The target is a nitroreductase family deazaflavin-dependent oxidoreductase from Nocardioides sp.

Target sequence: MGTDSVCYLTTTGRRSGRPHRIEIWFLERGDAVYLFSGGGERSDWVRNLQREPHVDLELPGRPSQRYSASVVKDADDGLRREMDVKYYATDPGEHITEWARDSTVVRLTPLA

Starting antibody Fv, numbered sequentially along each chain: VH: EVQLVQSGAEVKKPGESLKISCKGSGYTDTSDYMHWVRQAPGQRLEWMGSIELEDGEPAYNQKFKDRFVFSLDTSVSTAYLQISSLKAEDTAVYYCARENLESLSYWGQGTTVTVSS VL: DIQMTQSPSSVSASVGDRVTITCSASQGISYVLNWYQQKPGKAPKLLIYHRGRLASGVPSRFSGSGSGTDFTLTISSLQPEDFATYYCQYGSYDTYTFGGGTKLEIK

In silico complex, binder last:
């Protein structure tokens, strides 16, 4: 459970229209959820949500809900450090990992 | 449970061709990349390349750009590795593997290929 | 491209020993360094992903660490079932590289 929990993202296949469900790391800020792609905009899930931005997200212990996804062009270093601390246990006084620095950041906002 | 089941062992002569299959079972929802990894007898693992399951676009390690072809069958969750003009050095175990959390989390059981005259 | 050098190439150890295996990159790498265990005649099994996180079902005696160019896999108290070959792997999206492997023999 704890800080090591993963969520499940379901995107719509950009050619097939079929659901693609993946296990992925996440960070909550308010009602928004942030996802990081080490593969950048070349990853399957990022390319899918750029075509169909309505996605389903299942957070730990909660039912799947619909979100609107968008790529964040200028995610702040504070957000990237929070992700590092959550998953890499990085000392805040050290440099941000290359993964956190270089990942494409996607913001998910809930749909009513 | 997600499993990758590969076709059975092959014994071939030089110059022949073969096609290895890798079928997902257990209703995986993931549709990302299938990777192919080779291991010659007593040798290290070698990444051969991958194929994106959504669009069928292969990416090859430069070492495996000739004679090795990755493909998909639209009939469901089956990836193929085709090797043409077999050589003795193609003797190896060939694995398929699926990516999860940016790691190769699911592996097929391997297909042993023996090429001998 | 990034080269991964794994050492030692082999090691013999006794049950209960602490074993450390290293993997060095030719230049600084990103977060995605993984470790696999392979037993004779079997497919590799993911052991550790993203340098230090245990894969599901992996015993806590296994740990991974490192940064920059140098990464380690540690088995804190070696068990008989741990004899295997261990591989590190660096993975960028369209390029994967395995280390040369470390064969662990239990005596």
């Amino acid at each position: 459970m704890g800080t090591d929990s993963v969520c499940y993202l379901t995107t719509t296949g950009r050619r097939s229209g079929r659901p693609h469900r993946i296990e992925i790391w996440f960070l909550e800020r308010g009602d928004a959820v942030y996802l990081f792609s080490g593969g950048g905009e070349r990853s399957d899930w990022v390319r899918n949500l750029q075509r169909e931005p309505h996605v389903d997200l299942e957070l730990p212990g909660r039912p799947s809900q619909r979100y609107s996804a968008s790529v964040v062009k200028d995610a702040d270093d504070g957000l990237r450090r929070e992700m590092d601390v959550k998953y890499y246990a990085t000392d805040p006084g050290e440099h941000i990992t290359e993964w956190a620095r270089d990942s494409t950041v996607v913001r998910l906002t809930p749909l009513a | 449970e997600v499993q990758l089941v590969q076709s059975g062992a092959e014994v071939k002569k030089p110059g022949e061709s073969l096609k290895i299959s890798c079928k997902g079972s257990g209703y995986t929802d993931t549709s990302d990349y299938m990777h192919w990894v080779r291991q010659a007898p007593g040798q290290r693992l070698e990444w051969m390349g991958s194929i994106e399951l959504e669009d069928g676009e292969p990416a090859y390690n430069q070492k495996f750009k000739d004679r090795f072809v990755f493909s998909l069958d639209t009939s469901v969750s089956t990836a193929y590795l085709q090797i043409s003009s077999l050589k003795a050095e193609d003797t190896a175990v060939y694995y398929c593997a699926r990516e999860n959390l940016e790691s190769l989390s699911y592996w097929g059981q391997g297909t042993t290929v023996t090429v001998s005259s | 491209d990034i080269q991964m050098t794994q050492s030692p190439s082999s090691v013999s150890a006794s049950v209960g020993d602490r074993v450390t295996i290293t993997c060095s990159a030719s230049q600084g790498i990103s977060y995605v360094l993984n470790w696999y265990q392979q037993k004779p005649g079997k497919a590799p099994k993911l052991l550790i992903y993203h340098r230090g996180r245990l894969a599901s079902g992996v015993p806590s005696r296994f740990s991974g660490s490192g940064s920059g160019t140098d990464f380690t896999l540690t088995i804190s108290s070696l068990q008989p079932e741990d004899f295997a070959t261990y591989y590190c792997q660096y993975g960028s999206y369209d390029t994967y590289t395995f280390g040369g492997g470390t064969k662990l023999e239990i005596k």

All structures and changes in binding described here are computed predictions, not measurements.

## Heavy-chain N100L+L101I

In CDR-H3, heavy-chain N100 hydrogen-bonds to target E23, and L101 rests against target E23 and I24. Carrying N100L+L101I, the antibody is predicted to be a much weaker binder than the starting design, which remains the current lead. No reliable bound arrangement emerges. Either the loss of the polar amide or the branching of isoleucine near the backbone could be responsible.

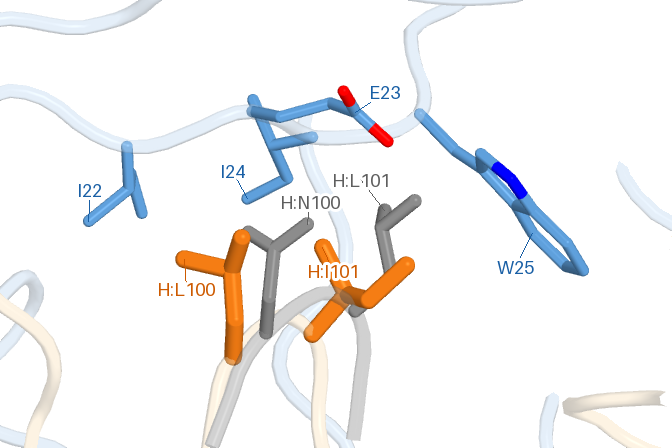
Heavy-chain N100L+L101I beside target I22 to W25, with old side chains gray, new ones orange and target residues blue. In every panel, a dashed line is a polar contact in that particular model; a bond that most other predictions lack is treated as absent in the text.

## Heavy-chain S31T+E54Q

Heavy-chain S31 touches target H20, while heavy-chain E54 hydrogen-bonds to the target backbone from R14 to S16 and to the S16 and H20 side chains. For the S31T+E54Q mutant, predicted affinity declines sharply. The complex cannot be modelled with confidence. Neutral glutamine may be a poor substitute for a carboxylate among so many hydrogen-bond donors, although S31T could contribute.

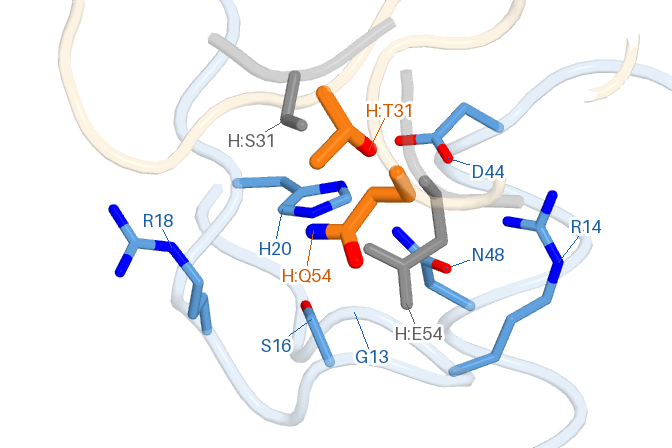
Heavy-chain S31T+E54Q, laid onto the earlier pose, near target R14, S16 and H20.

## Light-chain R53S

Light-chain R53, in CDR-L2, lies against target W25 and hydrogen-bonds to the backbone of target Y87. Relative to the current lead, R53S is predicted to bind about the same, and it is not kept. Serine only grazes W25, which suggests that the arginine's contacts bring little net benefit.

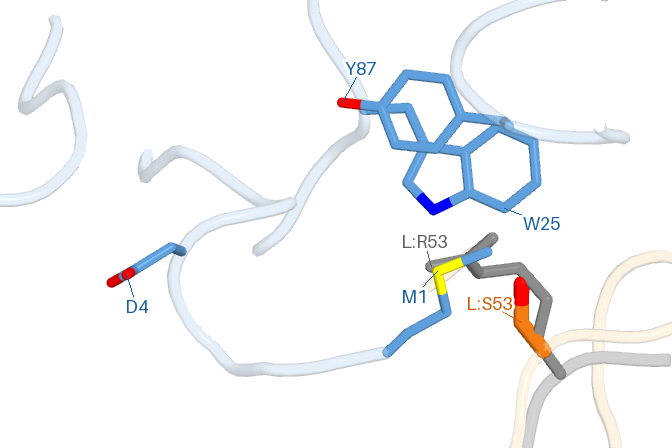
Light-chain R53S near target W25 and Y87.

## Heavy-chain E52K+E54N

In CDR-H2, heavy-chain E52 forms salt bridges with target R14 and R47, while E54 holds the target's R14 to S16 loop. For E52K+E54N, the predicted verdict is strongly unfavorable. The antibody has no dependable placement. Lysine would face two arginines, and asparagine is shorter than glutamate and uncharged, so both changes plausibly do harm.

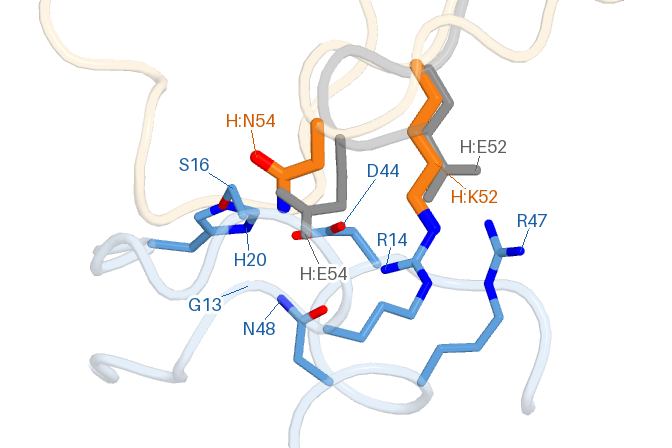
Heavy-chain E52K+E54N, laid onto the earlier pose, near target R14, S16, H20 and R47.

## Heavy-chain L101P

This change replaces the heavy-chain leucine that contacts target E23 and I24. Carrying L101P, the antibody is expected to be a weaker binder than the current lead. Proline meets target I22 instead, heavy-chain N100 loses its bond to E23, and light-chain H50 parts from target Y88. The ring may reshape CDR-H3 enough to disturb both chains.

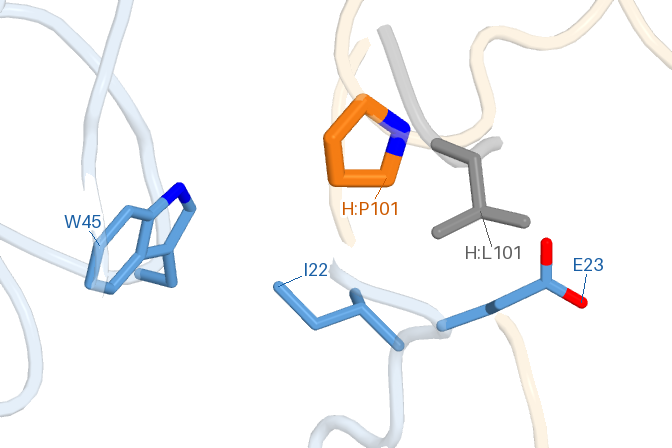
Heavy-chain L101P near target I22 and E23, with the old binder laid onto the new pose.

## Heavy-chain D32H + light-chain D94W

Heavy-chain D32 sits against the like-charged target D44, and light-chain D94 forms a salt bridge with target R42. For the D32H+D94W mutant, predicted affinity improves, and it becomes the current lead. Heavy-chain H32 brushes target R21 and I22, while light-chain W94 lies against R42. Relief of charge repulsion and an aromatic face for the arginine are both reasonable explanations, but the paired changes cannot be separated.

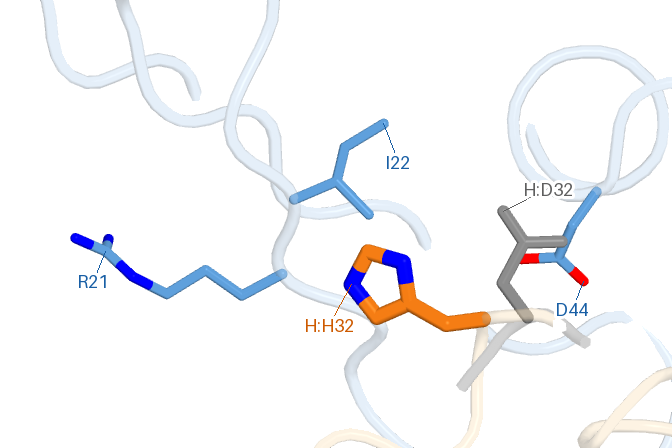
Heavy-chain D32H near target R21, I22 and D44.

## Heavy-chain E102T

In the current lead, heavy-chain E102 hydrogen-bonds to target W99 and the backbone of target G38. Relative to that lead, E102T is predicted to bind far worse. Threonine makes no lasting contact, the antibody shifts, and light-chain H50 loses target Y88 and W99. Glutamate's reach and carboxylate appear to help seat the neighbouring light chain.

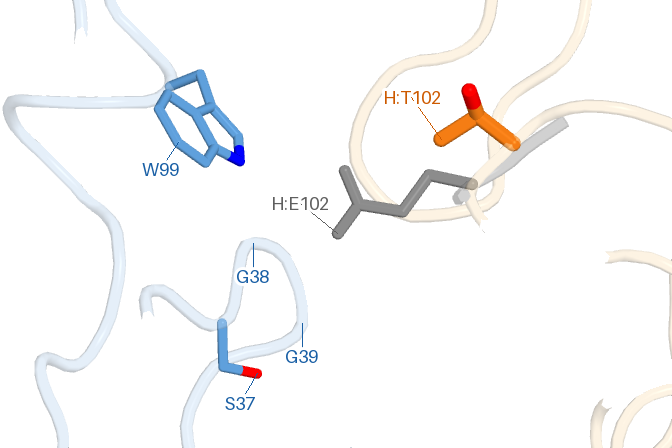
Heavy-chain E102T near target G38, G39 and W99.

## Heavy-chain N100H + light-chain R53H

Heavy-chain N100 now only skims target E23, while light-chain R53 still meets target W25 and the Y87 backbone. For N100H+R53H, the computed verdict is unfavorable. Heavy-chain H100 stays marginally in contact with E23, and light-chain H53 keeps the arginine's interactions while adding packing against Y87. These contacts do not explain the decline.

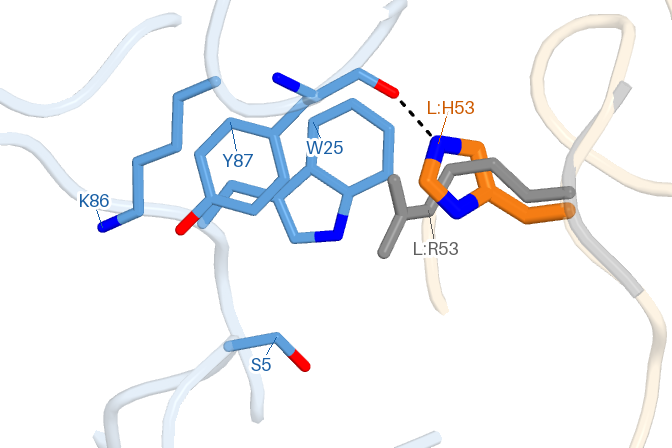
Light-chain R53H near target W25, K86 and Y87.

## Heavy-chain N100H

Here heavy-chain N100, with its slight contact to target E23, is changed alone. Carrying N100H, the antibody is predicted to be a much weaker binder than the current lead. The local contact is similar, but heavy-chain E52 loses its salt bridges to target R14 and R47, and heavy-chain E54 its bond to the R14 backbone. The larger ring may unsettle CDR-H2 indirectly. The milder decline of the preceding mutant suggests that light-chain R53H partly compensates.

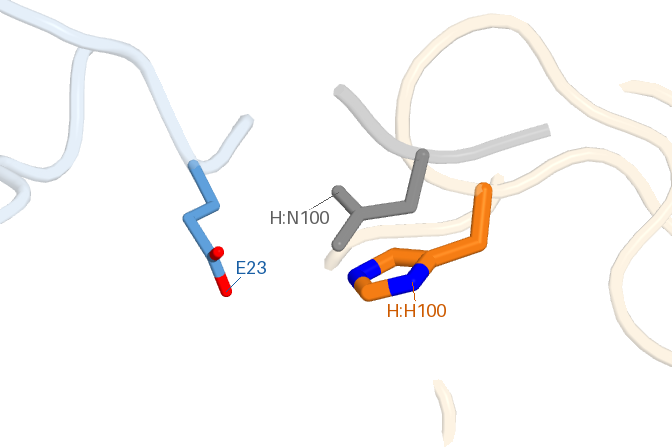
Heavy-chain N100H beside target E23.

## Heavy-chain L101M + light-chain S30N

Heavy-chain L101 covers target E23, I24 and W25, and light-chain S30 lightly touches target E98, W99 and D102. For the L101M+S30N mutant, predicted affinity holds steady, and the lead is unchanged. Methionine covers the same residues, as expected of a similar hydrophobic side chain. Light-chain N30 gains packing and a backbone hydrogen bond with E98, with no evident net gain for the pair.

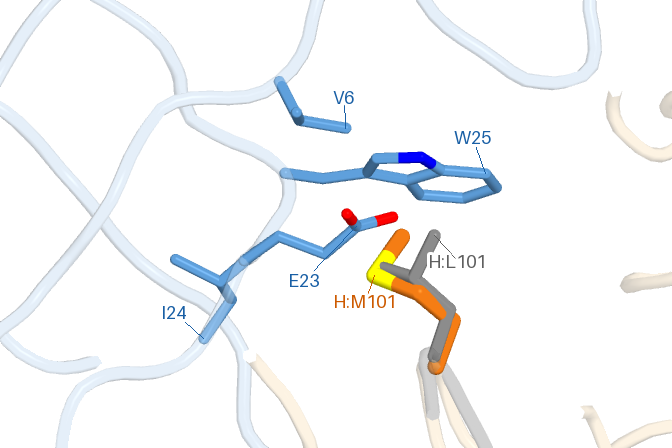
Heavy-chain L101M near target E23, I24 and W25.

## Heavy-chain E54F + light-chain S56D

Heavy-chain E54 is hydrogen-bonded into the target's R14 to S16 loop, whereas light-chain S56 has no stable partner. Relative to the current lead, E54F+S56D is predicted to bind worse. Phenylalanine moves to target H20, R21 and I22, and light-chain D56 touches target M1. Heavy-chain E52 loses its salt bridges, and heavy-chain D55 its bridge to target R14, although heavy-chain E57 gains one. The likeliest cause is that an aromatic ring cannot reproduce the glutamate's polar network, though S56D is not tested alone.

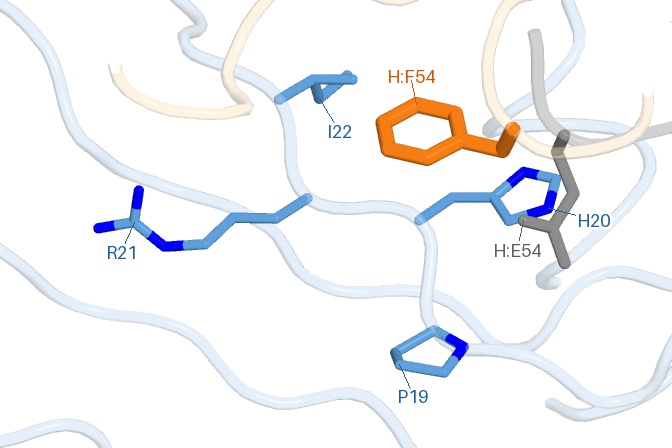
Heavy-chain E54F near target H20, R21 and I22, with the old binder laid onto the new pose.

## Light-chain S30N+R53H

Light-chain S30 sits at the fringe of target E98, W99 and D102, and R53 contacts target W25 and the Y87 backbone. For S30N+R53H, the predicted verdict is favorable, and both changes join the current lead. Light-chain N30 rests against E98 and bonds backbone to backbone with W99, while light-chain H53 again adds packing against Y87. Histidine's ring may suit this aromatic patch, consistent with its apparent benefit alongside heavy-chain N100H, but the share due to S30N is unresolved.

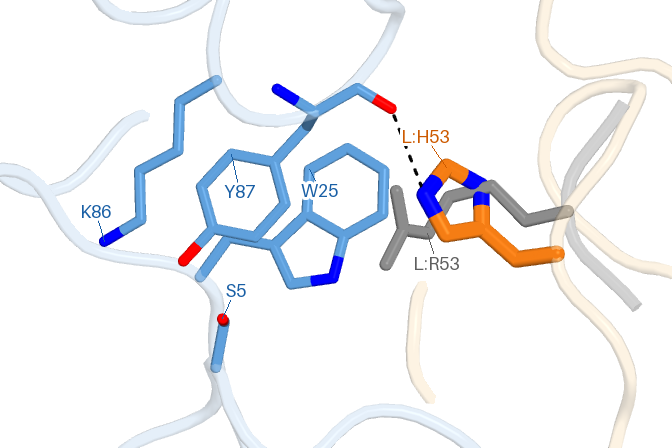
Light-chain R53H beside target S5, W25 and Y87.

## Heavy-chain S105K

Heavy-chain S105, in CDR-H3, makes no persistent contact with the target. Carrying S105K, the antibody is expected to bind no differently from the current lead, and the change is dropped. Lysine also finds no partner, so the position seems to lie outside the working interface.

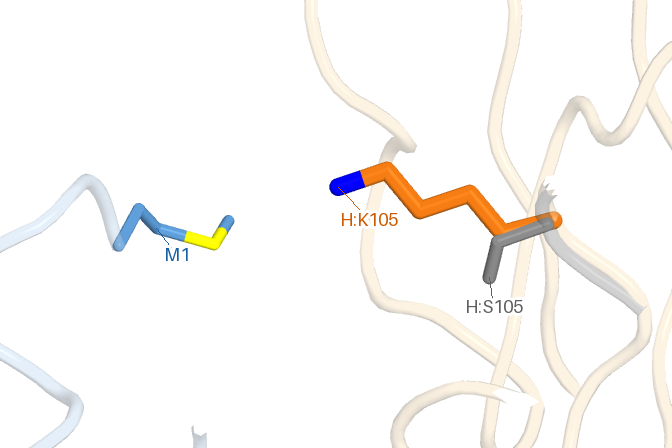
Heavy-chain S105K with target M1.

## Light-chain Y31P

Light-chain Y31, in CDR-L1, lies against target Y88 and T97. For the Y31P mutant, predicted affinity improves, and it becomes the current lead. Proline keeps both contacts, although hydrogen bonds from heavy-chain E102 to target G38 and from light-chain N30 to target W99 disappear. The contacts do not account for the gain; proline may stiffen the loop in a shape suited to binding.

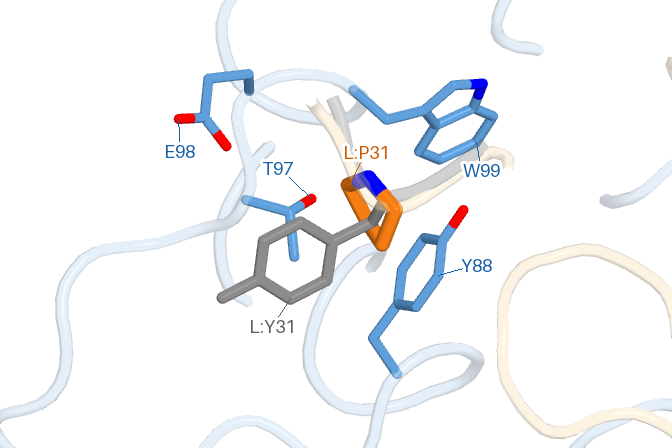
Light-chain Y31P near target Y88, T97 and W99.

## Light-chain P31L

This change replaces the light-chain proline that touches target Y88 and T97. Relative to the current lead, P31L is predicted to bind worse. Leucine reaches the same residues, and heavy-chain E102 even regains its bond to target G38. Since tyrosine, proline and leucine share these partners, proline's advantage more likely comes from backbone constraint or compactness.

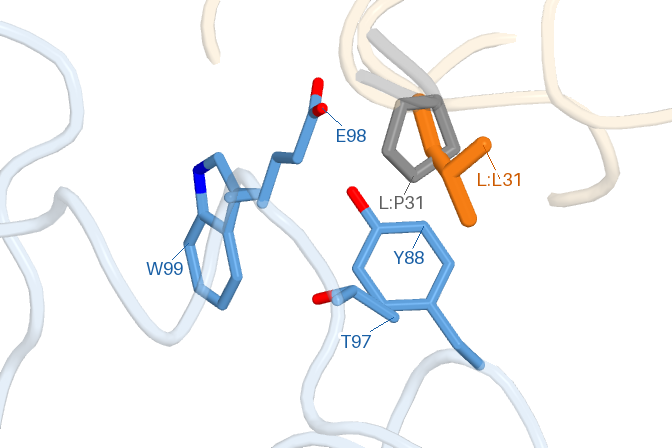
Light-chain P31L near target Y88, T97 and W99.

## Heavy-chain L101G + light-chain Y93E

Heavy-chain L101 contacts target E23 and I24, and light-chain Y93, in CDR-L3, lies over target G38 and G39. For L101G+Y93E, the computed verdict is strongly unfavorable. No convincing complex is obtained. Glycine removes a hydrophobic side chain and glutamate replaces a flat ring with a charge, so packing may fail at either site.

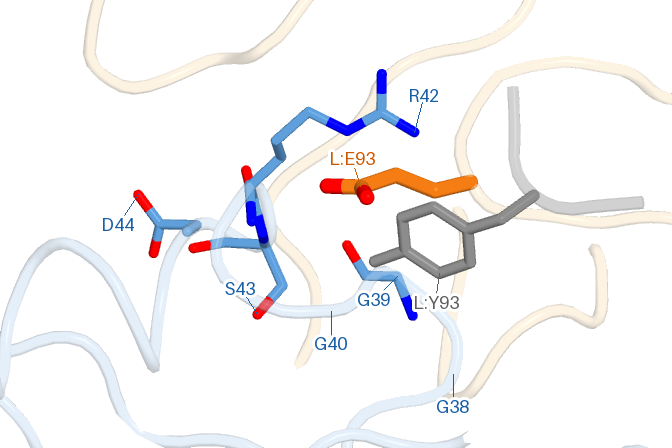
Light-chain Y93E, laid onto the earlier pose, near target G38, G39 and R42.

## The resulting design and the target's preferences

The best design carries heavy-chain D32H and light-chain S30N+Y31P+R53H+D94W. It is predicted to bind far better than the starting antibody, through a confidently modelled interface.

Final sequence: VH: EVQLVQSGAEVKKPGESLKISCKGSGYTDTSHYMHWVRQAPGQRLEWMGSIELEDGEPAYNQKFKDRFVFSLDTSVSTAYLQISSLKAEDTAVYYCARENLESLSYWGQGTTVTVSS VL: DIQMTQSPSSVSASVGDRVTITCSASQGINPVLNWYQQKPGKAPKLLIYHRGHLASGVPSRFSGSGSGTDFTLTISSLQPEDFATYYCQYGSYWTYTFGGGTKLEIK

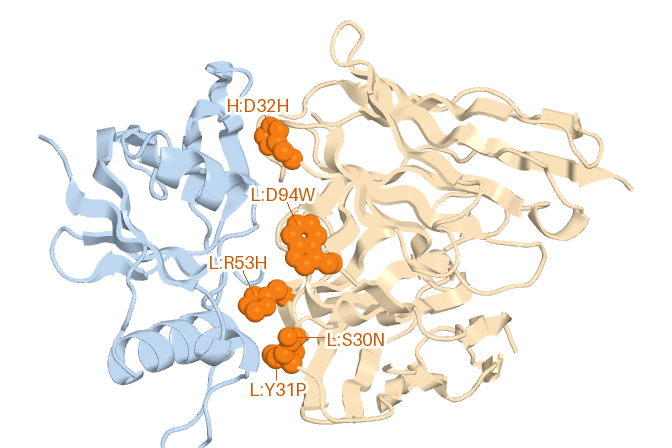
The final complex, with the target pale blue, the binder pale orange and side chains that differ from the start as orange spheres.

The predictions favor an acidic CDR-H2, with heavy-chain E52 and D55 pairing with target R14 and R47, and heavy-chain E54 hydrogen-bonding into the target's R14 to S16 loop. In CDR-H3 they favor asparagine at 100 beside target E23, leucine or perhaps methionine at 101 against target E23 and I24, and glutamate at 102 reaching target W99.

On the light chain they favor proline at 31 and histidine at 53, which join the retained H50 on the target's aromatic surface of W25, Y87, Y88 and W99. Light-chain Y93 covers target G38 and G39. Light-chain N30 beside target E98, light-chain W94 against target R42, and histidine in place of an acid at heavy-chain 32 near target D44 are supported only as parts of paired changes.

The predictions argue against removing the heavy-chain glutamates at 52, 54 or 102, enlarging heavy-chain 100, placing proline or glycine at heavy-chain 101, or making light-chain 93 acidic. Among these, the evidence is most direct for heavy-chain E102T, N100H and L101P, each of which weakens predicted binding on its own.